# Design review: a minibinder against radial spoke head 14 homolog

The target is radial spoke head 14 homolog from Ovalentaria, and the sequence used may be a single domain of the protein.

Target sequence: GKHAQNNHRAPSVMDPNRAPVAFGRRAVPQLFEQLQVQDPAHKVRALTSLCDLVHEPERLYQTVTGGERLQVLLQDDDAAVRSKTCELLHLVMNHSIGRK

The site is a mostly helical surface toward the C-terminal end of this sequence, and the binder is a 90-residue minibinder.

Starting design: DDEDVKKEVKFLIKIIKIMIKKLEKMQAENGSSKYEEEILKKQRRLLKKLVKIKNAMDKGDEVDEKYLDEVLEQAVETVKKGLDIFLFNQ

Predicted structure:
């Protein structure tokens, strides 16, 4: 008999703590668009997805390019937004992109 | 939320420690400017305040809300200055 086996596990469809991540070069810019909404929960989910992405050099560079928006978010009215923004900035600084 | 504010304090401590190390390395390699020395002094002072606040929060002690807000505001301002120096380059 034939062993036709689909062994690929389906990826998780949705993590409620994260924003959906687009493929390729659209991932970071699309997340930054989500940071422009007023809803703190949407901002936190987008920031959480950015934290996942910034270990990759291209994603890190794109995130730095949006840095003015991140500076604004450090003063957001919502403490969860402020704390997640600080977490993201810590990751960005730790990866040393700013040595340029 | 109190837990979110505690996380904010924790990550500000981590960021400021990195910024202090980067300024100290720059000074060792290139010499210092008066502006950079002023930033470094403020970052060291704010780091001590943030650590005391974090320790009080860890013990469950009360932290004066007005004092906390003032320290957080100053910490964010010094983080913005560090970002301008190290991440965005003028």

On the target, hydrophobic Val64, Leu74, Cys86, Leu89, Met93 and Ile97 lie among polar Gln71, Gln75, Ser83 and His90 and charged Arg82 and Glu87. The binder's helix 1 initially follows the target from Ala79 to Met93, while helix 3 covers the region from Val64 to Gln75 and reaches Leu89 and Ile97.

Structures and outcomes are computed, not measured: each effect reflects a structure prediction model's scoring of the interface. Every mutant is compared with the template, the best design up to that point, and all substitutions are in the binder.

## 1. Asp4Ile

Asp4, near the start of helix 1, rests against the target's Ala79 and Ala80. With isoleucine here, the mutant is inferior by the score. The model cannot place it reliably on the target, so no contacts are available to explain the result.

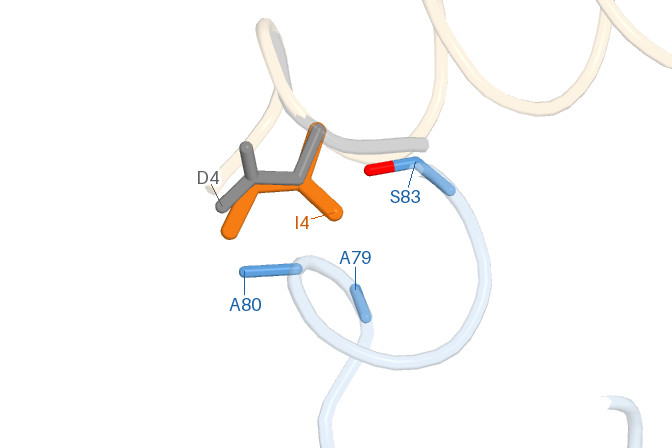
Asp4Ile overlaid on the template's pose near target Ala79, Ala80 and Ser83, with the old side chain gray, the new one orange and target residues blue. Here and below, any dashes link polar atoms that lie close in one sampled model; only those that persist from model to model count as bonds in the text.

## 2. Leu83Phe

Leu83 in helix 3 contacts the target's Leu89. Substituting phenylalanine gives a mutant that is far superior by the score, and it becomes the template. The ring keeps Leu89 and also reaches target Gly67 and Gln71, while binder Phe88 gives up Gln71. Glycine leaves an open spot on a helix surface, which the larger, flat side chain probably fills better than leucine.

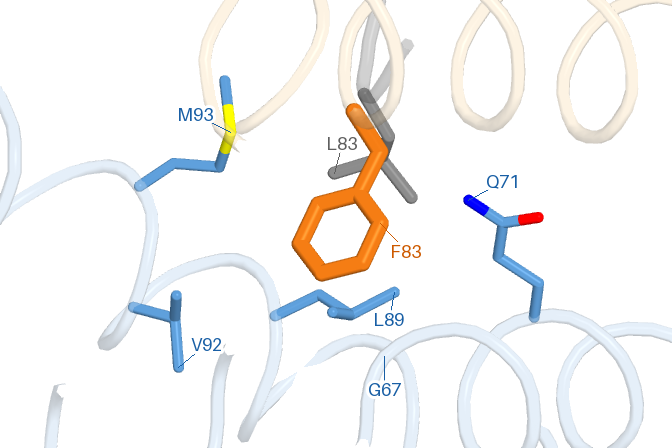
Leu83Phe with target Gly67, Gln71, Leu89, Val92 and Met93.

## 3. Lys14Gly

Lys14 in helix 1 lies against the target's His90. By the score, the glycine mutant is far inferior. Contact between this position and His90 nearly vanishes, and target Gln71 passes from binder Phe83 back to Phe88. Lost packing and glycine's low helix propensity may both be costly in this template.

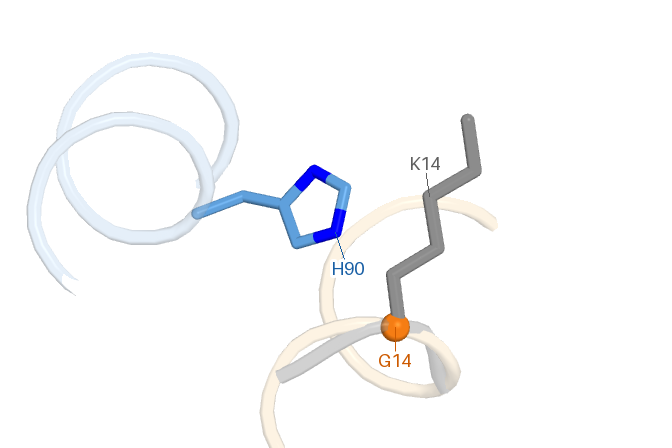
Lys14Gly beside target His90.

## 4. Lys14Pro

The same lysine, still against target His90, now changes to proline. This mutant is inferior by the score. Proline retains the His90 contact, but binder Phe11 loses its own. Binder Ile15 and Phe86 gain target Met93, and binder Val79 gains target Leu74. Proline cannot donate a helical backbone hydrogen bond, and the resulting strain may outweigh the added packing.

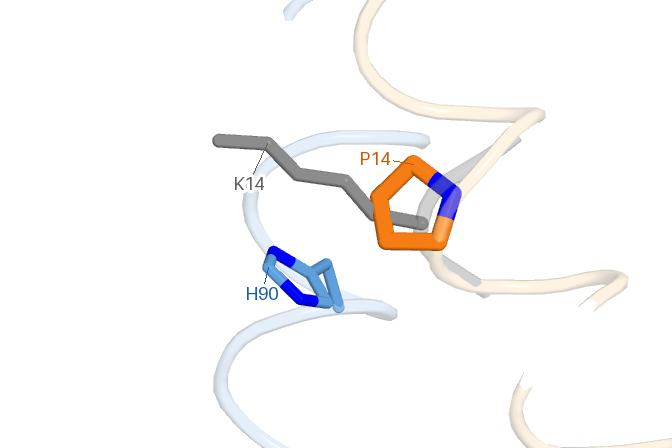
Lys14Pro beside target His90.

## 5. Val76Met

Val76 in helix 3 sits against the target's Leu74 and Gln75. Methionine makes the design far inferior by the score, and valine stays. The predicted complex is too uncertain for its contacts to be read. One possibility is that a long side chain does not fit where compact valine does.

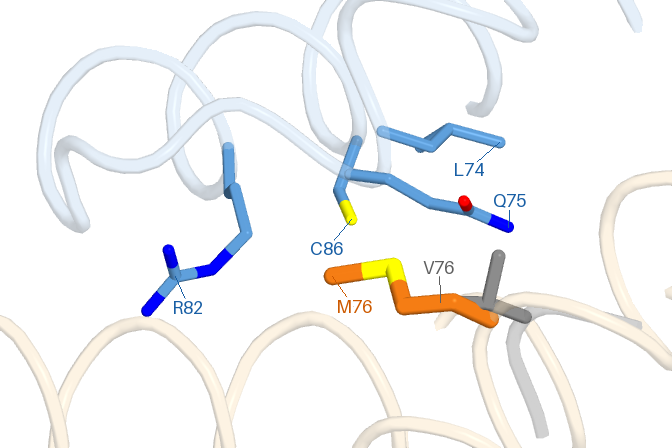
Val76Met with target Leu74, Gln75, Arg82 and Cys86.

## 6. Phe11His

Phe11 in helix 1 touches the target's Cys86, Glu87 and His90. The histidine mutant is superior by the score and is carried forward, together with Leu83Phe. His11 keeps Cys86 and Glu87 but no longer rests on His90. A smaller ring with polar nitrogens plausibly suits the neighborhood of a carboxylate better than a purely hydrophobic ring.

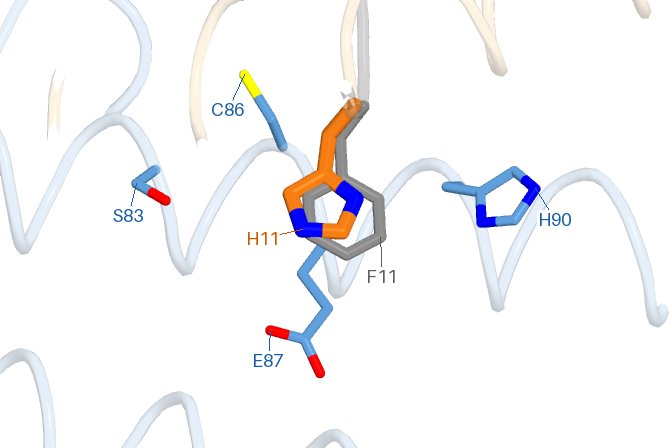
Phe11His with target Ser83, Cys86, Glu87 and His90.

## 7. Phe86Ile

The binder's Phe86, late in helix 3, leans on the target's Met93. With isoleucine in its place, the mutant is far inferior by the score. Ile86 still meets Met93, but binder Ile15 loses target Leu89. The shorter, beta-branched side chain may alter how the binder's helices settle together on the hydrophobic patch, although the contact change is small for so large an effect.

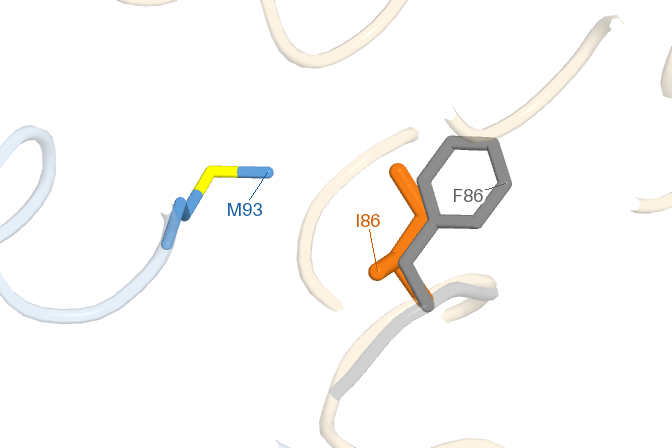
Phe86Ile beside target Met93.

## 8. Leu87Phe

Leu87 in helix 3 only grazes the target's Val64, Val92, Met93 and Ser96. Phenylalanine leaves the design about level by the score, so the template keeps leucine. The ring packs against these residues and Ile97, and binder Glu77 gains a hydrogen bond to target Gln75. However, binder Phe88 loses target Val64, so the neighboring rings may be trading contacts with little net benefit.

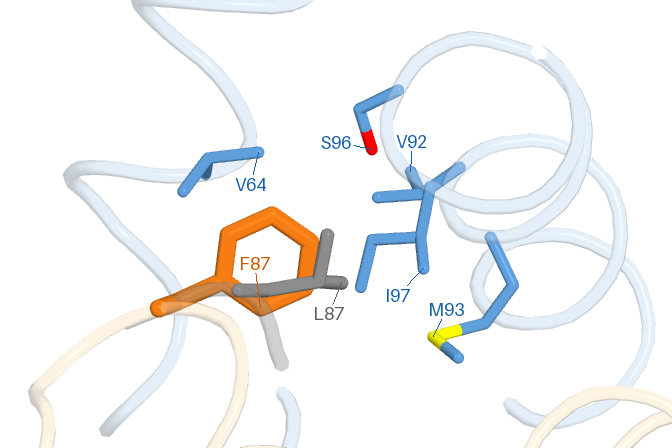
Leu87Phe with target Val64, Val92, Met93, Ser96 and Ile97.

## 9. Asp4Ile

Asp4Ile returns on a template carrying His11 and Phe83, where the aspartate still contacts target Ala79 and Ala80. The mutant is far inferior by the score. Ile4 holds Ala79 but loses Ala80. Aspartate is often favorable near a helix's N-terminus, and in this template it may seat the helix end better than a branched hydrophobic residue.

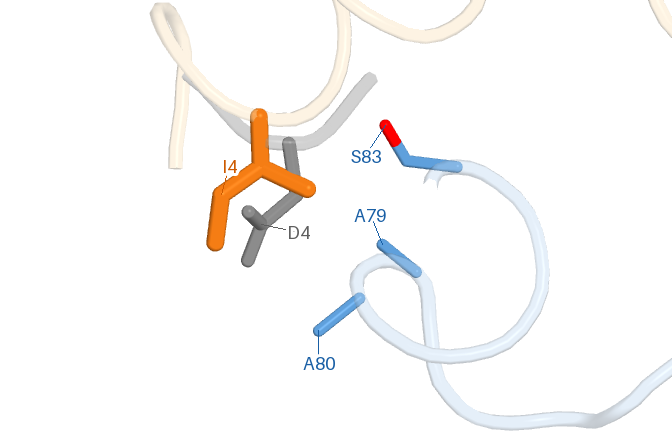
Asp4Ile with target Ala79, Ala80 and Ser83.

## 10. Asp4Val, Val79Ala and Lys80Glu

Asp4 in helix 1 touches target Ala79 and Ala80. In helix 3, Val79 brushes target Leu74, while Lys80 lies along target Gln71 and hydrogen-bonds to Gln75. Changing them to valine, alanine and glutamate, respectively, yields a mutant far inferior by the score. No dependable arrangement of the complex emerges. Reversing the charge at position 80 could disturb the glutamine contacts, but the loss cannot be assigned to any single substitution.

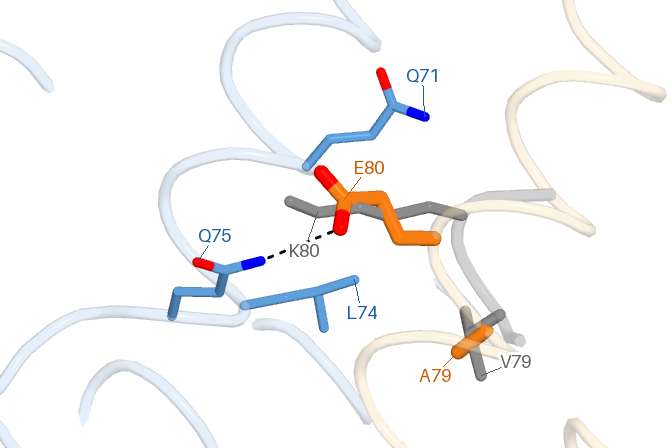
Lys80Glu and Val79Ala with target Gln71, Leu74 and Gln75.

## 11. Phe88Trp

Phe88, at the end of helix 3, contacts the target's Val64 and Gly67. The tryptophan mutant is comparable to the template by the score and is not kept. Trp88 preserves those contacts, adds target Gln71 and donates a hydrogen bond to the Val64 backbone. That these additions bring no clear gain suggests the interface depends little on a large ring here.

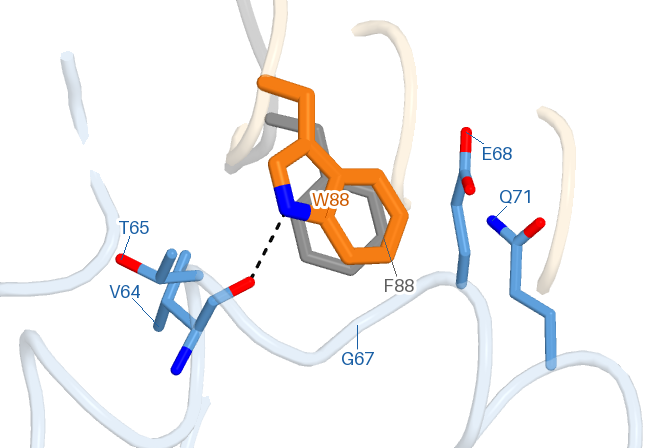
Phe88Trp with target Val64, Thr65, Gly67, Glu68 and Gln71.

## 12. Asp1Tyr, His11Asp and Phe88Tyr

Asp1, in the binder's opening loop, skims target Ala79. His11 contacts target Cys86 and Glu87, and Phe88 contacts target Val64 and Gly67. With aspartate at 11 and tyrosines at 1 and 88, the design is far inferior by the score.

Neither tyrosine holds a lasting target contact. Asp11 hydrogen-bonds to target Ser83 but brings its negative charge close to Glu87. Binder Lys7 gains a hydrogen bond to Ser83 and a salt bridge with Glu87, and binder Ile15 reaches target Met93. Binder Glu8 and Val76 lose their packing with target Ser83 and Gln75, respectively. Charge repulsion is a plausible cause, though this mutant alone cannot separate the substitutions.

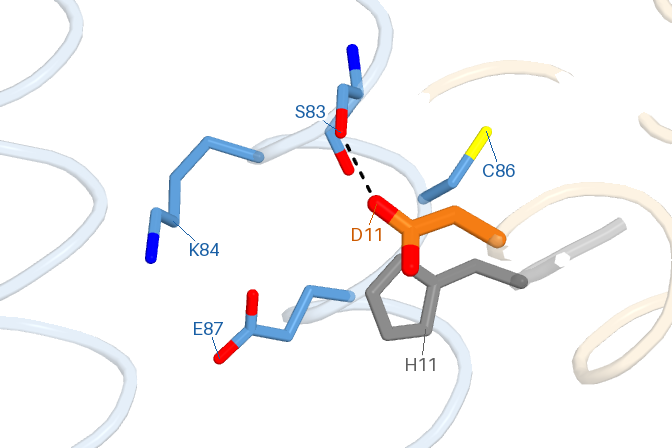
His11Asp with target Ser83, Lys84, Cys86 and Glu87.

## 13. His11Asp

Here only His11, against target Cys86 and Glu87, changes to aspartate. The result is far inferior by the score, so this substitution is enough for a large loss without the tyrosines. Asp11 again bonds to target Ser83 and sits near Glu87, while binder Asp4 loses target Ala79 and Ala80 and binder Glu8 loses Ser83. New contacts from binder Lys7, Lys22 and Val79 do not compensate. Repulsion from Glu87 probably unseats the start of helix 1.

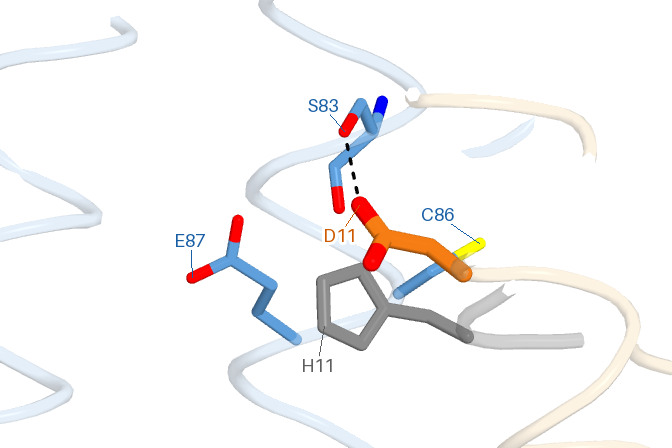
His11Asp with target Ser83, Cys86 and Glu87.

## 14. Lys14Gly, Ile18Leu and Asp84Asn

In helix 1, Lys14 contacts target His90 and Ile18 contacts target Ile97. In helix 3, Asp84 hydrogen-bonds to target Gln71. The mutant with glycine, leucine and asparagine at these respective positions is superior by the score, and all three enter the template.

Gly14 hardly reaches His90, but binder His11 now hydrogen-bonds to it. Leu18 lies against target Met93 and Asn94, binder Ile15 gains Met93, and Asn84 keeps the Gln71 bond without a charge. Since Lys14Gly alone is far inferior on an earlier template, its effect appears to depend on context. The His11 bond or the repacking around Met93 may compensate, but no substitution can be credited individually.

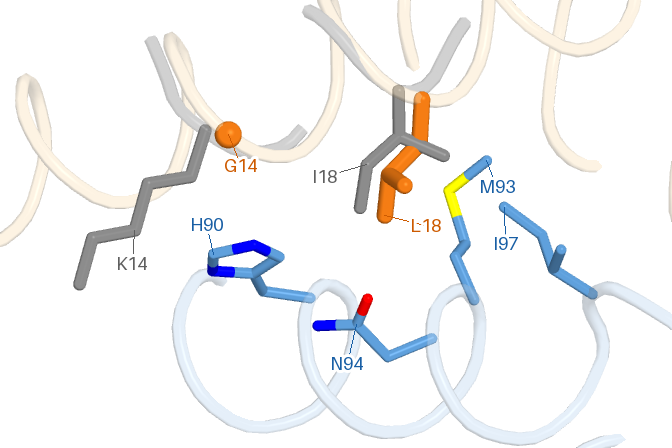
Ile18Leu and Lys14Gly with target His90, Met93, Asn94 and Ile97.

## 15. Asp4Ile

In the new template, Asp4 touches target Ala79 and Ala80 and also makes a backbone hydrogen bond to Ser83. This time the isoleucine mutant is essentially unchanged by the score, and aspartate stays. Ile4 preserves all these contacts. Binder His11 gains packing with target His90, while binder Glu8 loses packing with target Arg82. The backbone bond may make side-chain identity less important than in the earlier templates.

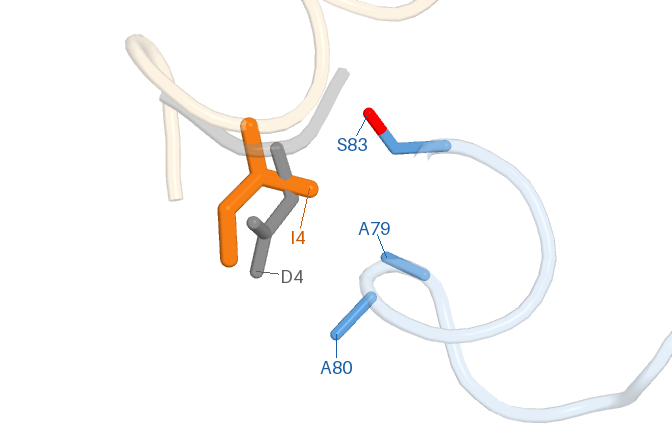
Asp4Ile with target Ala79, Ala80 and Ser83.

## 16. Glu24Lys, Glu73Asn and Phe88Arg

Glu24 in helix 1 and Glu73 in helix 3 have no persistent contact with the target, and in this template neither does Phe88. Substituting lysine, asparagine and arginine, respectively, leaves the design on a par with the template by the score, and none is retained. The new side chains also stay clear of the target, which probably explains the tolerance, although binder Gln90 picks up target Val64.

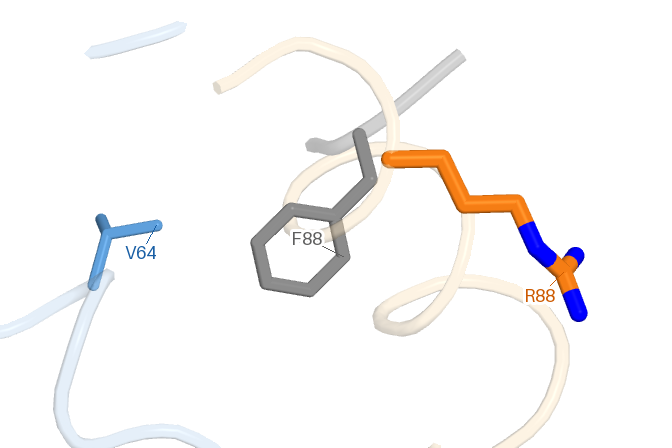
Phe88Arg with target Val64.

## 17. Phe88Ile

Phe88, still without a stable partner on the target, changes to isoleucine. This mutant is superior by the score and becomes the template. Ile88 makes only glancing contact with target Gln71. Elsewhere, binder His11, Lys22 and Phe83 gain packing with target His90, Ile97 and Val64, respectively, while binder Ile15 loses target Cys86 and Phe83 loses Gln71. The benefit is probably indirect, with the smaller side chain perhaps letting Phe83 settle toward Val64.

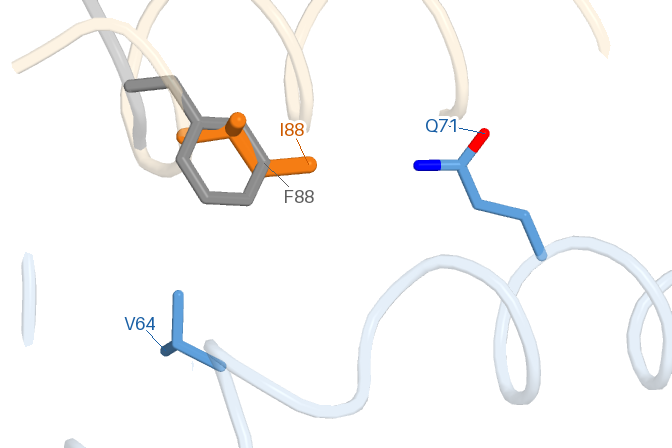
Phe88Ile with target Val64 and Gln71.

## The resulting design

The best design overall is mutant 17, which carries Phe11His, Lys14Gly, Ile18Leu, Leu83Phe, Asp84Asn and Phe88Ile. It is far superior to the starting design by the score, and its interface is predicted with confidence.

Final sequence: DDEDVKKEVKHLIGIIKLMIKKLEKMQAENGSSKYEEEILKKQRRLLKKLVKIKNAMDKGDEVDEKYLDEVLEQAVETVKKGFNIFLINQ

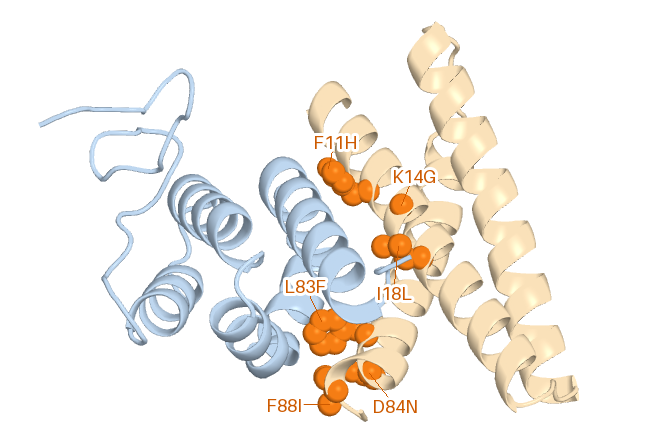
The whole final complex, with the target pale blue, the binder pale orange and side chains that differ from the start as orange spheres.

## What this target wants from a binder

The predictions favor a hydrophobic center shared between two binder helices. The clearest gain comes from phenylalanine at 83, which ends up over target Val64, Gly67 and Leu89. Binder Ile15, Leu18, Met19 and Leu87 surround target Met93, while binder Phe86 and Lys22 meet target Ile97, and binder Leu12 covers target Cys86. Compact valine at 76 suits target Leu74 and Gln75.

Around that center, the favored design matches polar groups. Histidine at 11 packs beside target Glu87 and hydrogen-bonds to His90. Binder Glu8 forms a salt bridge with target Arg82, and binder Lys80 and Asn84 hydrogen-bond to target Gln75 and Gln71, respectively, though no mutant tests these last pairings in isolation.

The predictions disfavor aspartate at 11, methionine at 76, isoleucine at 86 and proline at 14. Isoleucine never improves on Asp4, and glycine at 14 is favored only as part of a design that also carries His11, Leu18 and Asn84. Extra aromatic bulk at 87 or 88 adds contacts without a clear predicted benefit, and at 88 the smaller isoleucine is preferred.